Target, a DUF72 domain-containing protein: MESSALVLVGAVDWVHPAWRGQFYPEGLPDDWLLSYYNTQFEAVYLAAERWRDVSPATWAQWLADTQDGFHFILETAARAPYVPASGRVVVADAAWEAKHVSWLDAQPDLRALAARITQHAARAEPLFVFSRSGDLARLEQVKSLKEVLGY

Starting design, a 63-residue minibinder: MPSLKDYKGMTPEEAAQAFIDYFKEDLREKAGGDEKELKRLEKKYYRLFLRAFREQKRRQKRQ

A model of the two together, with the target as the first chain:
């Protein structure tokens, strides 16, 4: 398998009510949402309370529902919960997030983001760009920026 | 455990079919053993995924 892309775009969780009827077409079954999410995004960030109780069987299903190169970035949980042994799953502490995550807000500084993307690419170091709110317009801006930069 | 096939290098049509193949057992369950209903569901979701993969390909062409 080739290495993952160096710039990965996604959101906190793939479940966002505002996406129904917009990003998620009408009639898409709930258990297909993650696979559909992966057609447009390369990673997902999960808050500690979202993932800490996830069973091994559910993890196996989530990994099967996503392509090679898709990453699950997990906020460090207070207890030591089950974490699958997969290079596609990363438990992120504060230092890791500072190094590898750029948080997308409502008024992003796209020039600064472009510079950070370029720096990470020069170091062959992955950068994850995540929206907390699931703002589709801002996510599309980042995807367009990524394309213009050639990543 | 089976996983979704890597669609990199596939046309949108091939990728959409790969999605249908991956979810085929779910579709059979939803169809309740009715072959006509199964074919209807396959066509419905094939079109849905085809649109998604065509949009992804259009985005890539802007580079």
């Amino acid at each position: 398998m080739e290495s993952s892309a160096l710039v990965l775009v996604g959101a906190v969780d793939w479940v966002h009510p505002a996406w129904r009827g917009q990003f998620y077409p009408e009639g898409l079954p709930d258990d297909w949402l993650l696979s559909y999410y992966n057609t447009q995004f390369e990673a997902v960030y999960l808050a500690a309370e979202r993932w800490r109780d996830v069973s091994p069987a559910t993890w196996a299903q989530w990994l099967a529902d996503t392509q090679d190169g898709f990453h699950f970035i997990l906020e460090t949980a207070a207890r030591a919960p089950y974490v699958p042994a997969s290079g596609r799953v990363v438990v992120a502490d504060a230092a890791w997030e500072a190094k590898h995550v750029s948080w997308l807000d409502a008024q992003p500084d796209l020039r600064a983001l472009a510079a950070r993307i370029t720096q990470h690419a020069a170091r062959a170091e992955p950068l994850f760009v995540f929206s907390r709110s699931g703002d589709l317009a801002r996510l599309e801006q980042v995807k367009s920026l990524k394309e213009v930069l050639g990543y | 455990m089976p996983s979704l096939k890597d669609y990199k290098g596939m046309t949108p049509e091939e990728a959409a079919q790969a999605f249908i193949d991956y979810f085929k057992e779910d579709l059979r369950e939803k169809a309740g053993g009715d072959e006509k209903e199964l074919k209807r569901l396959e066509k419905k979701y094939y079109r849905l995924f085809l649109r998604a993969f065509r949009e992804q390909k259009r985005r890539q062409k802007r580079q």

All structures and binding outcomes here are predictions from a modeled interface, not measurements.

## Y45L/A52L

Versus the starting design, Y45L/A52L is predicted to bind far worse. Both mutations sit in binder helix 2. Y45 hydrogen-bonds to the backbone of target G27 and rests against P29 and W32, while binder A52 lies against target Y36 and makes a backbone hydrogen bond to Q40. The variant has no reliable bound pose. Leucine removes a ring and hydroxyl at one site and adds bulk at the other, and either could be responsible.

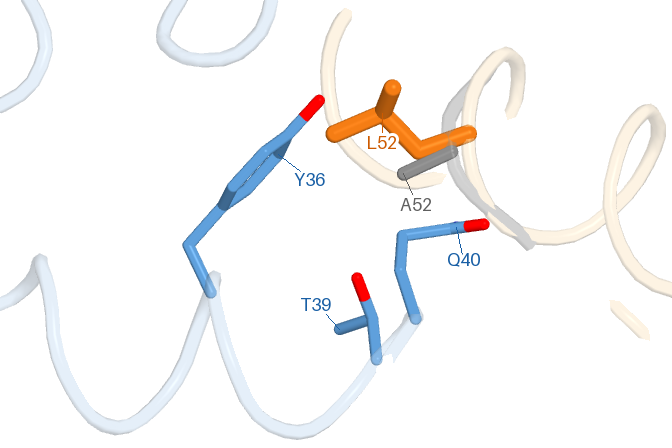
A52L near target Y36, T39 and Q40, with the variant laid onto the earlier pose, the old side chain gray, the new one orange and target residues blue. The close-ups each come from a single predicted structure, whose polar contacts are dashed; the description keeps to bonds found in a majority of the models.

## F53E

Carrying F53E, the binder is expected to attach to the target much less firmly. F53 in helix 2 packs against target T39, and with glutamate there the binder cannot be placed with confidence. The likely cost is putting a charge, which prefers water, where a nonpolar ring meets the target.

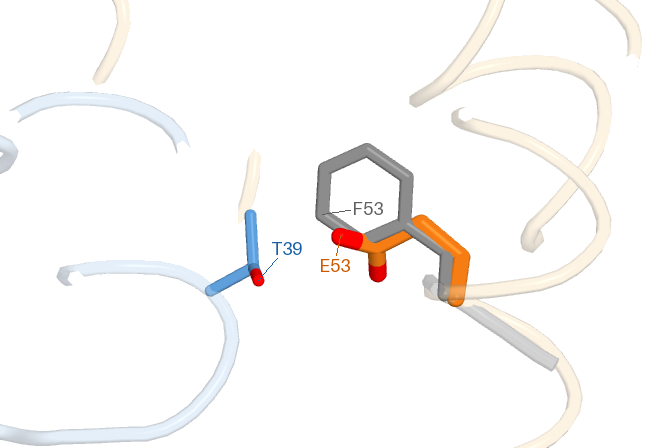
F53E beside target T39, overlaid on the earlier pose.

## K30T

This variant models K30T, which appears to impair binding. K30 in binder helix 1 leans on target P29, whereas threonine makes no lasting contact with the target. The short, branched side chain probably cannot reach the proline ring as lysine's long aliphatic stem does.

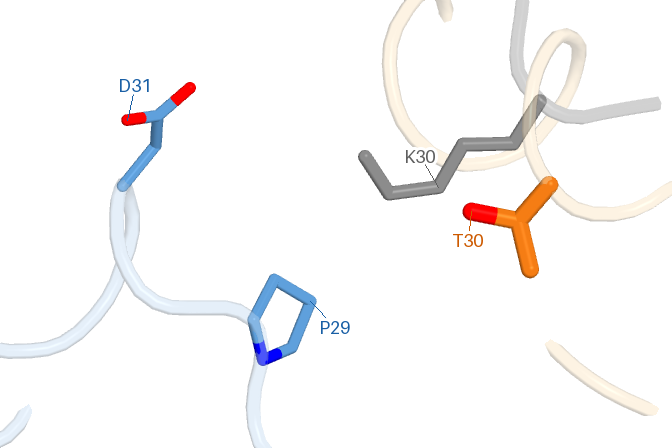
K30T with target P29 and D31.

## D26T

Against the best design so far, still the starting one, D26T is predicted to bind much more weakly. D26 in binder helix 1 both touches and hydrogen-bonds to target W32, although it sits near the like charge of target D31. Threonine removes that repulsion, yet no dependable pose emerges. This suggests that the fit to W32 matters more than the unfavorable charge pairing.

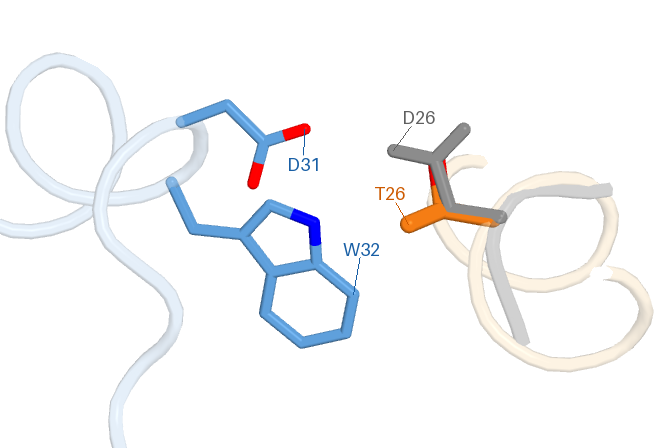
D26T near target D31 and W32, superimposed on the earlier pose.

## Y45T/Q63R

With Y45T/Q63R, the binder is expected to hold the target far less firmly. Threonine lacks the ring that binder Y45 sets against target P29 and W32, and is probably too short to reach the G27 backbone. Q63, at the binder's C terminus, touches target E147, so arginine might seem a good match. The variant's placement is too uncertain to show such a pairing, and the two effects cannot be separated.

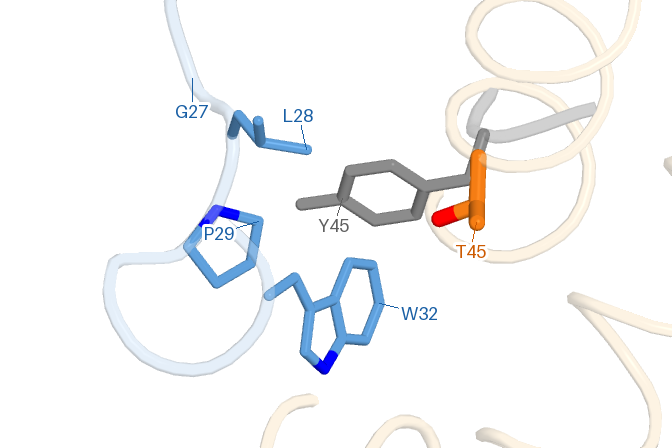
Y45T with target G27, L28, P29 and W32.

## Y7F/Y45H

Modeled together, Y7F/Y45H appear to impair binding severely. Y7, in the binder's N-terminal loop, contacts target Q67, and phenylalanine keeps its ring without the hydroxyl. Histidine at binder position 45 offers target P29 and W32 a smaller, more polar ring. No convincing complex forms in the model, and this pair alone does not show which mutation is responsible.

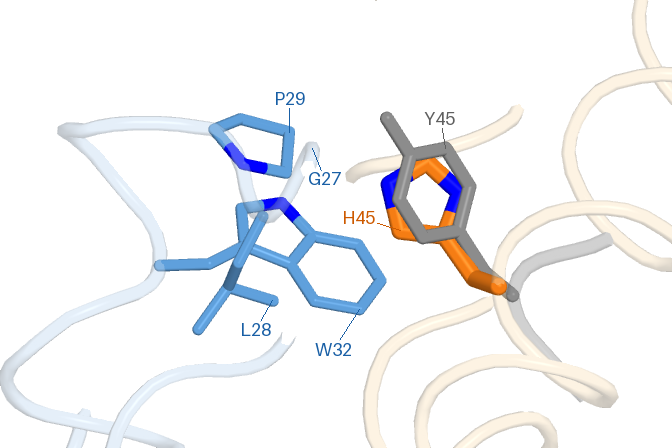
The Y45H mutation of Y7F/Y45H, with target G27, L28, P29 and W32.

## D26N

Compared with the starting design, D26N is predicted to bind far worse. Asparagine has nearly the shape of aspartate and no charge to repel target D31, but the binder again lacks a trustworthy pose. Together with D26T, this points to the carboxylate itself, perhaps as a strong hydrogen-bond acceptor for the indole NH of target W32.

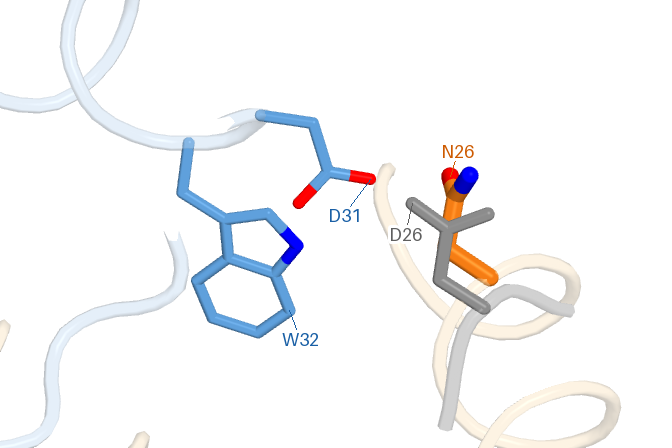
D26N next to target D31 and W32.

## Y45H

Carrying Y45H alone, the binder is expected to attach much less firmly. Its pose is unresolved, so this mutation is enough to account for the Y7F/Y45H result. Tyrosine probably suits the site because it can cover target P29 and W32 while extending a hydroxyl to the G27 backbone. Histidine, leucine and threonine all lack that combination of ring and reach.

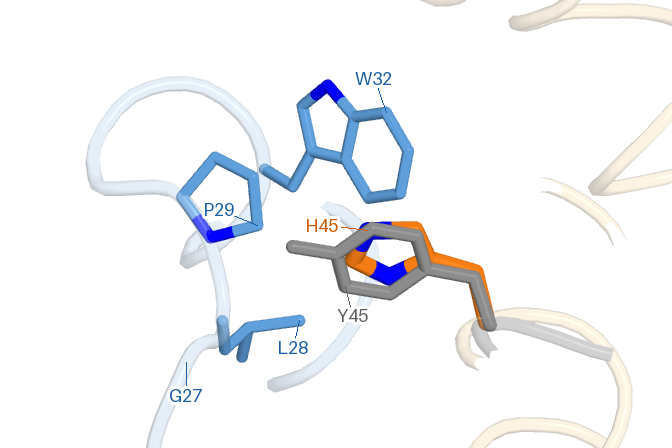
Y45H laid onto the earlier pose, with target G27, L28, P29 and W32.

## Q60R

Here the modeled mutation is Q60R, and it appears to enhance binding. Q60, late in binder helix 2, only grazes target E147. The arginine lies near target K143, a like charge, so its own contacts do not explain the gain.

Elsewhere, binder K5 gains packing and a salt bridge with target D68, and binder Y7 meets target T39. Binder S3 and L4 lose their contacts with target A64, and binder Y45 loses its bond to target G27. The benefit may come from this rearrangement. Q60R is carried forward.

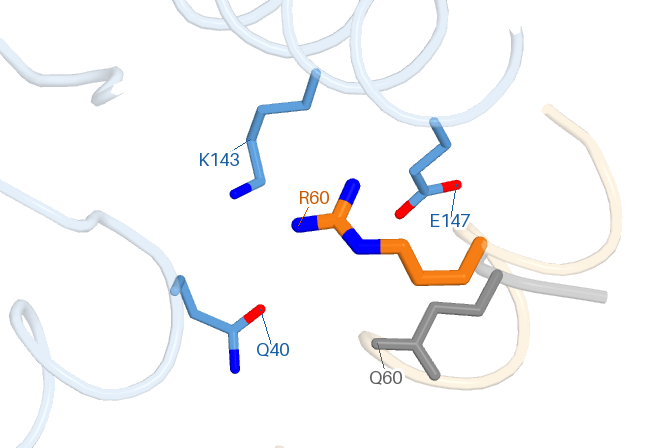
Q60R with target Q40, K143 and E147, the old binder laid onto the new pose.

## A52I/R60Q

Versus the best design so far, which now carries Q60R, A52I/R60Q is predicted to bind far worse. Binder A52 nestles against target P25 and Y36, and the variant has no credible pose. R60Q merely restores the starting residue, which does support a bound pose, so isoleucine is the likely cause. Its branched side chain may not fit where alanine's methyl does.

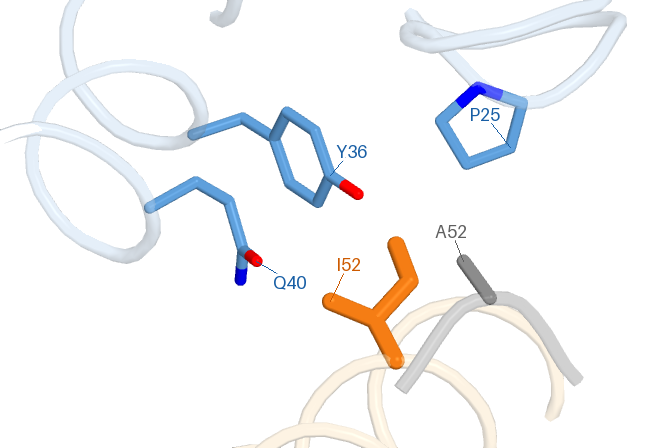
A52I with target P25, Y36 and Q40.

## A52Y

With A52Y, the binder is expected to attach far less firmly than the Q60R design. A large ring replaces the methyl facing target P25 and Y36, and the model cannot settle on a placement. Leucine, isoleucine and tyrosine at this position all accompany large losses, which suggests that helix 2 needs a small residue here to approach the target.

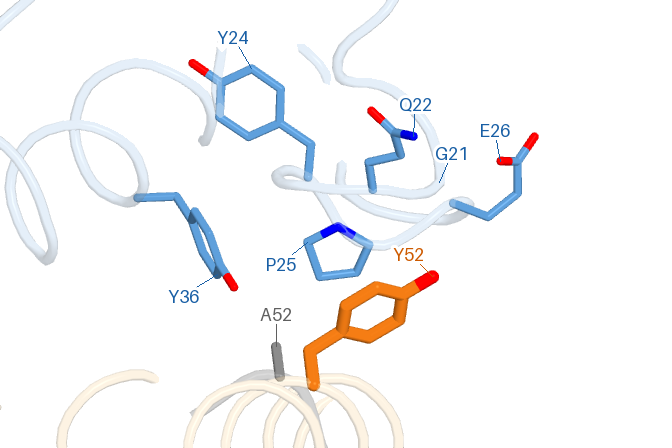
A52Y with target G21, Q22, Y24, P25, E26 and Y36.

## L4S/Q56R

The modeled pair L4S/Q56R appears to weaken binding. L4 in the binder's N-terminal loop brushes target S35 and Q67, and serine keeps only the faint Q67 contact. Q56 in helix 2 hydrogen-bonds to target Y36 and lies against Q40, but arginine gives up both to rest on the target's F23.

Binder K5 also trades packing with target D68 for a backbone hydrogen bond to Q67, and binder K8 comes near the like charge of target K146. Losing the glutamine contacts is a plausible cause, though neither mutation is tested alone.

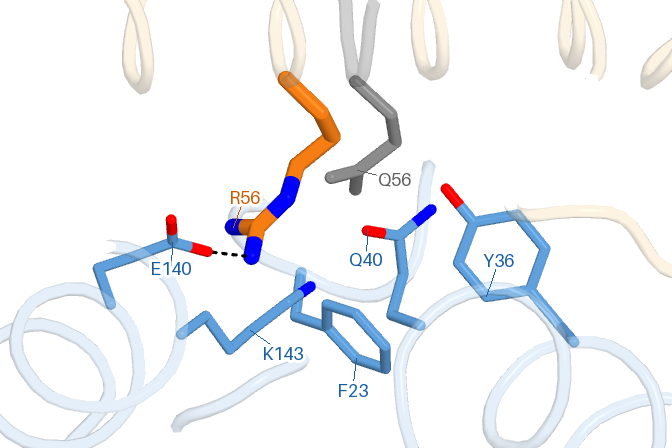
Q56R with target F23, Y36, Q40, E140 and K143.

## Y7L/F23Y

Relative to the Q60R design, Y7L/F23Y is predicted to bind far better. In binder helix 1, tyrosine keeps the packing of F23 against target W32 and S35 and adds a hydrogen bond to S35. In the loop, position 7 exchanges its contact with target T39 for a backbone hydrogen bond to Q67.

Binder Q56 gains a hydrogen bond to target Q40 and binder Q63 meets target E140, while binder K5 loses its salt bridge to target D68. Adding a polar partner without sacrificing ring packing is an attractive explanation, but the credit belongs to the pair. Both mutations are kept alongside Q60R.

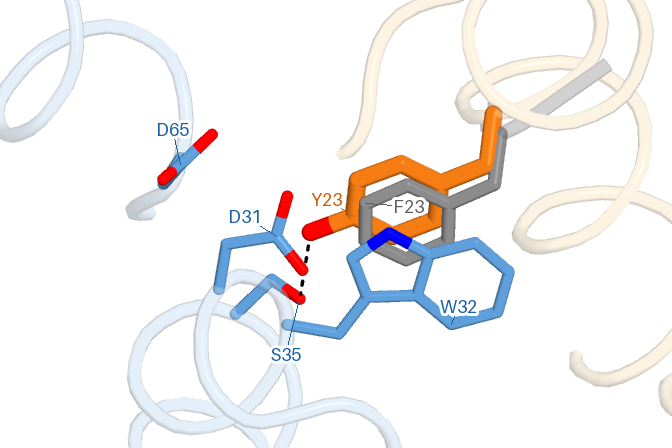
F23Y with target D31, W32, S35 and D65.

## F53V/Q56S

Carrying F53V/Q56S, the binder is expected to attach much less firmly than the best design so far. Both mutations shorten helix 2 side chains. F53 lies against target Y36 and T39, whereas valine has no stable target contact. Binder Q56 hydrogen-bonds to target Y36 and Q40, whereas serine hardly reaches Q40.

Among other changes, binder F19 and L48 lose contact with target Y36 and G27, respectively. A restored bond from binder Y45 to target G27 and a salt bridge from binder R59 to target E140 apparently cannot make up for the thinner interface.

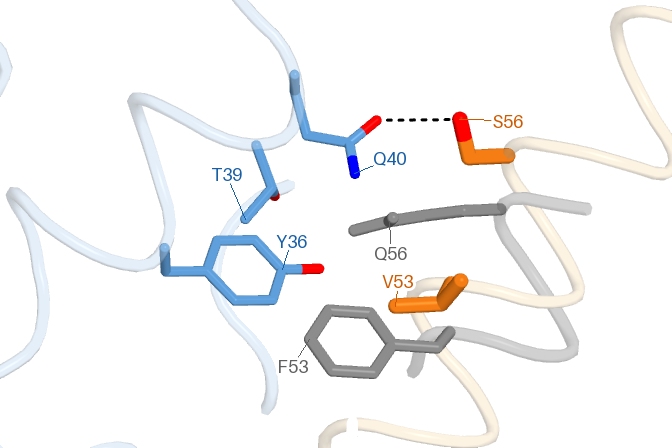
F53V/Q56S with target Y36, T39 and Q40.

## K44Y

This variant models K44Y, which appears to strengthen binding. K44 in binder helix 2 has no persistent target contact, but tyrosine hydrogen-bonds to the backbone of target E26. It probably extends the binder's hold along this target loop, where binder Y45 regains its bond to G27.

The pose also shifts, so the gain may not be purely local. Binder K5 adds a backbone-to-backbone bond with target D68, and binder Y22 bonds to target Q61 in place of the A64 backbone. Binder F19 and L48 lose contact with target Y36 and G27, respectively. K44Y is carried forward.

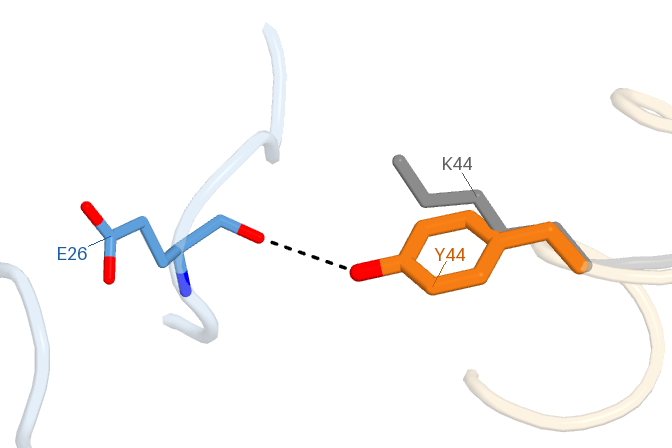
K44Y beside target E26, the old binder superimposed on the new pose.

## Y22H

Versus the best design so far, now including K44Y, Y22H is predicted to bind far worse. Y22 in binder helix 1 hydrogen-bonds to target Q61 and D65, and histidine keeps only the bond to D65. A distant salt bridge between binder R58 and target E147 also disappears. Tyrosine's longer reach, with a hydroxyl that can both donate and accept, probably lets it serve both partners.

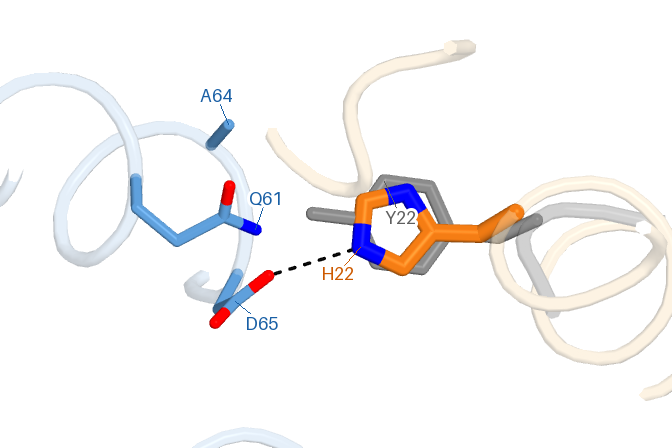
Y22H with target Q61, A64 and D65.

## L27R/Q56T

With L27R/Q56T, the binder is expected to hold the target much less firmly. L27 in helix 1 sits against target W32, and Q56 in helix 2 touches target T39 and hydrogen-bonds to its backbone. The variant yields no reliable pose. Arginine brings charge to a nonpolar contact and threonine shortens a hydrogen-bonding side chain, so either or both may be at fault.

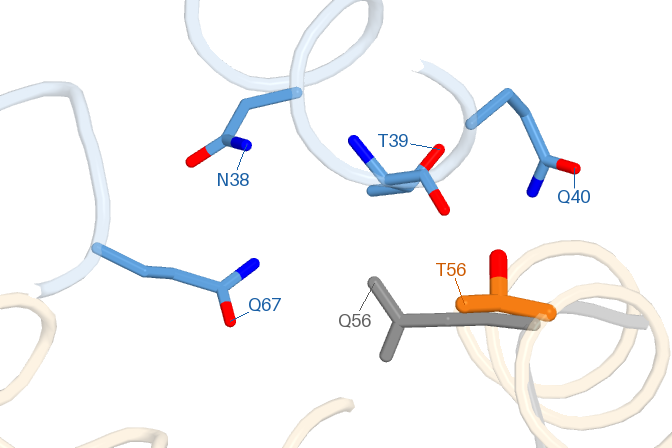
Q56T overlaid on the earlier pose, with target N38, T39, Q40 and Q67.

## Final design

The best design overall carries Y7L/F23Y/K44Y/Q60R. It is predicted to bind far better than the starting design, and its interface is modeled with confidence.

Final sequence: MPSLKDLKGMTPEEAAQAFIDYYKEDLREKAGGDEKELKRLEKYYYRLFLRAFREQKRRRKRQ

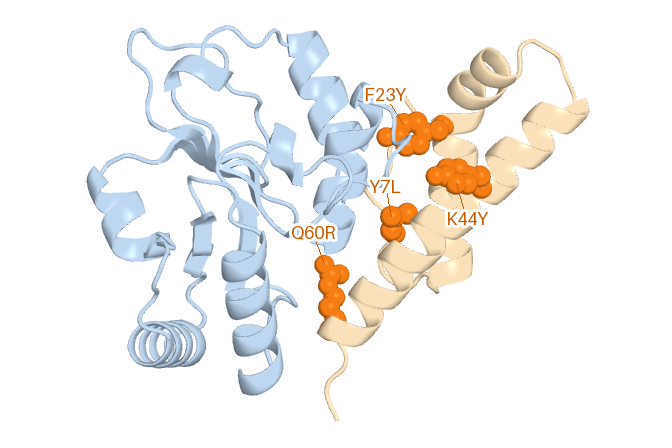
The whole final complex, with the target pale blue, the binder pale orange and the side chains of Y7L/F23Y/K44Y/Q60R as orange spheres.

## What the target wants from a binder

The predictions favor a largely aromatic and nonpolar face over target W32, S35, Y36 and T39. Binder Y23, L27, Y45 and F49 surround W32, joined by D26, whose carboxylate is preferred despite nearby target D31. Binder L48, F49 and a small A52 cover target Y36, while binder F53 and the long, neutral amide of Q56 meet target T39.

Around this core, they favor tyrosines that reach polar partners: binder Y22 to target Q61 and D65, Y23 to target S35, and Y44 and Y45 to the target backbone at E26 and G27. The binder's N-terminal loop makes backbone bonds to target A64 and D68, and its L7 is supported only in combination with Y23. At the other end, binder R58 pairs with target E147 and R59 with target E140 and E147. Arginine is also favored at binder position 60, though no direct contact explains why.

The predictions argue against bulk at binder position 52, a negative charge at 53, threonine or asparagine at 26, histidine at 22 or 45, and threonine at 30. Replacing L27 or Q56, or shrinking F53 to valine, also looks unfavorable, but that evidence comes only from paired mutations.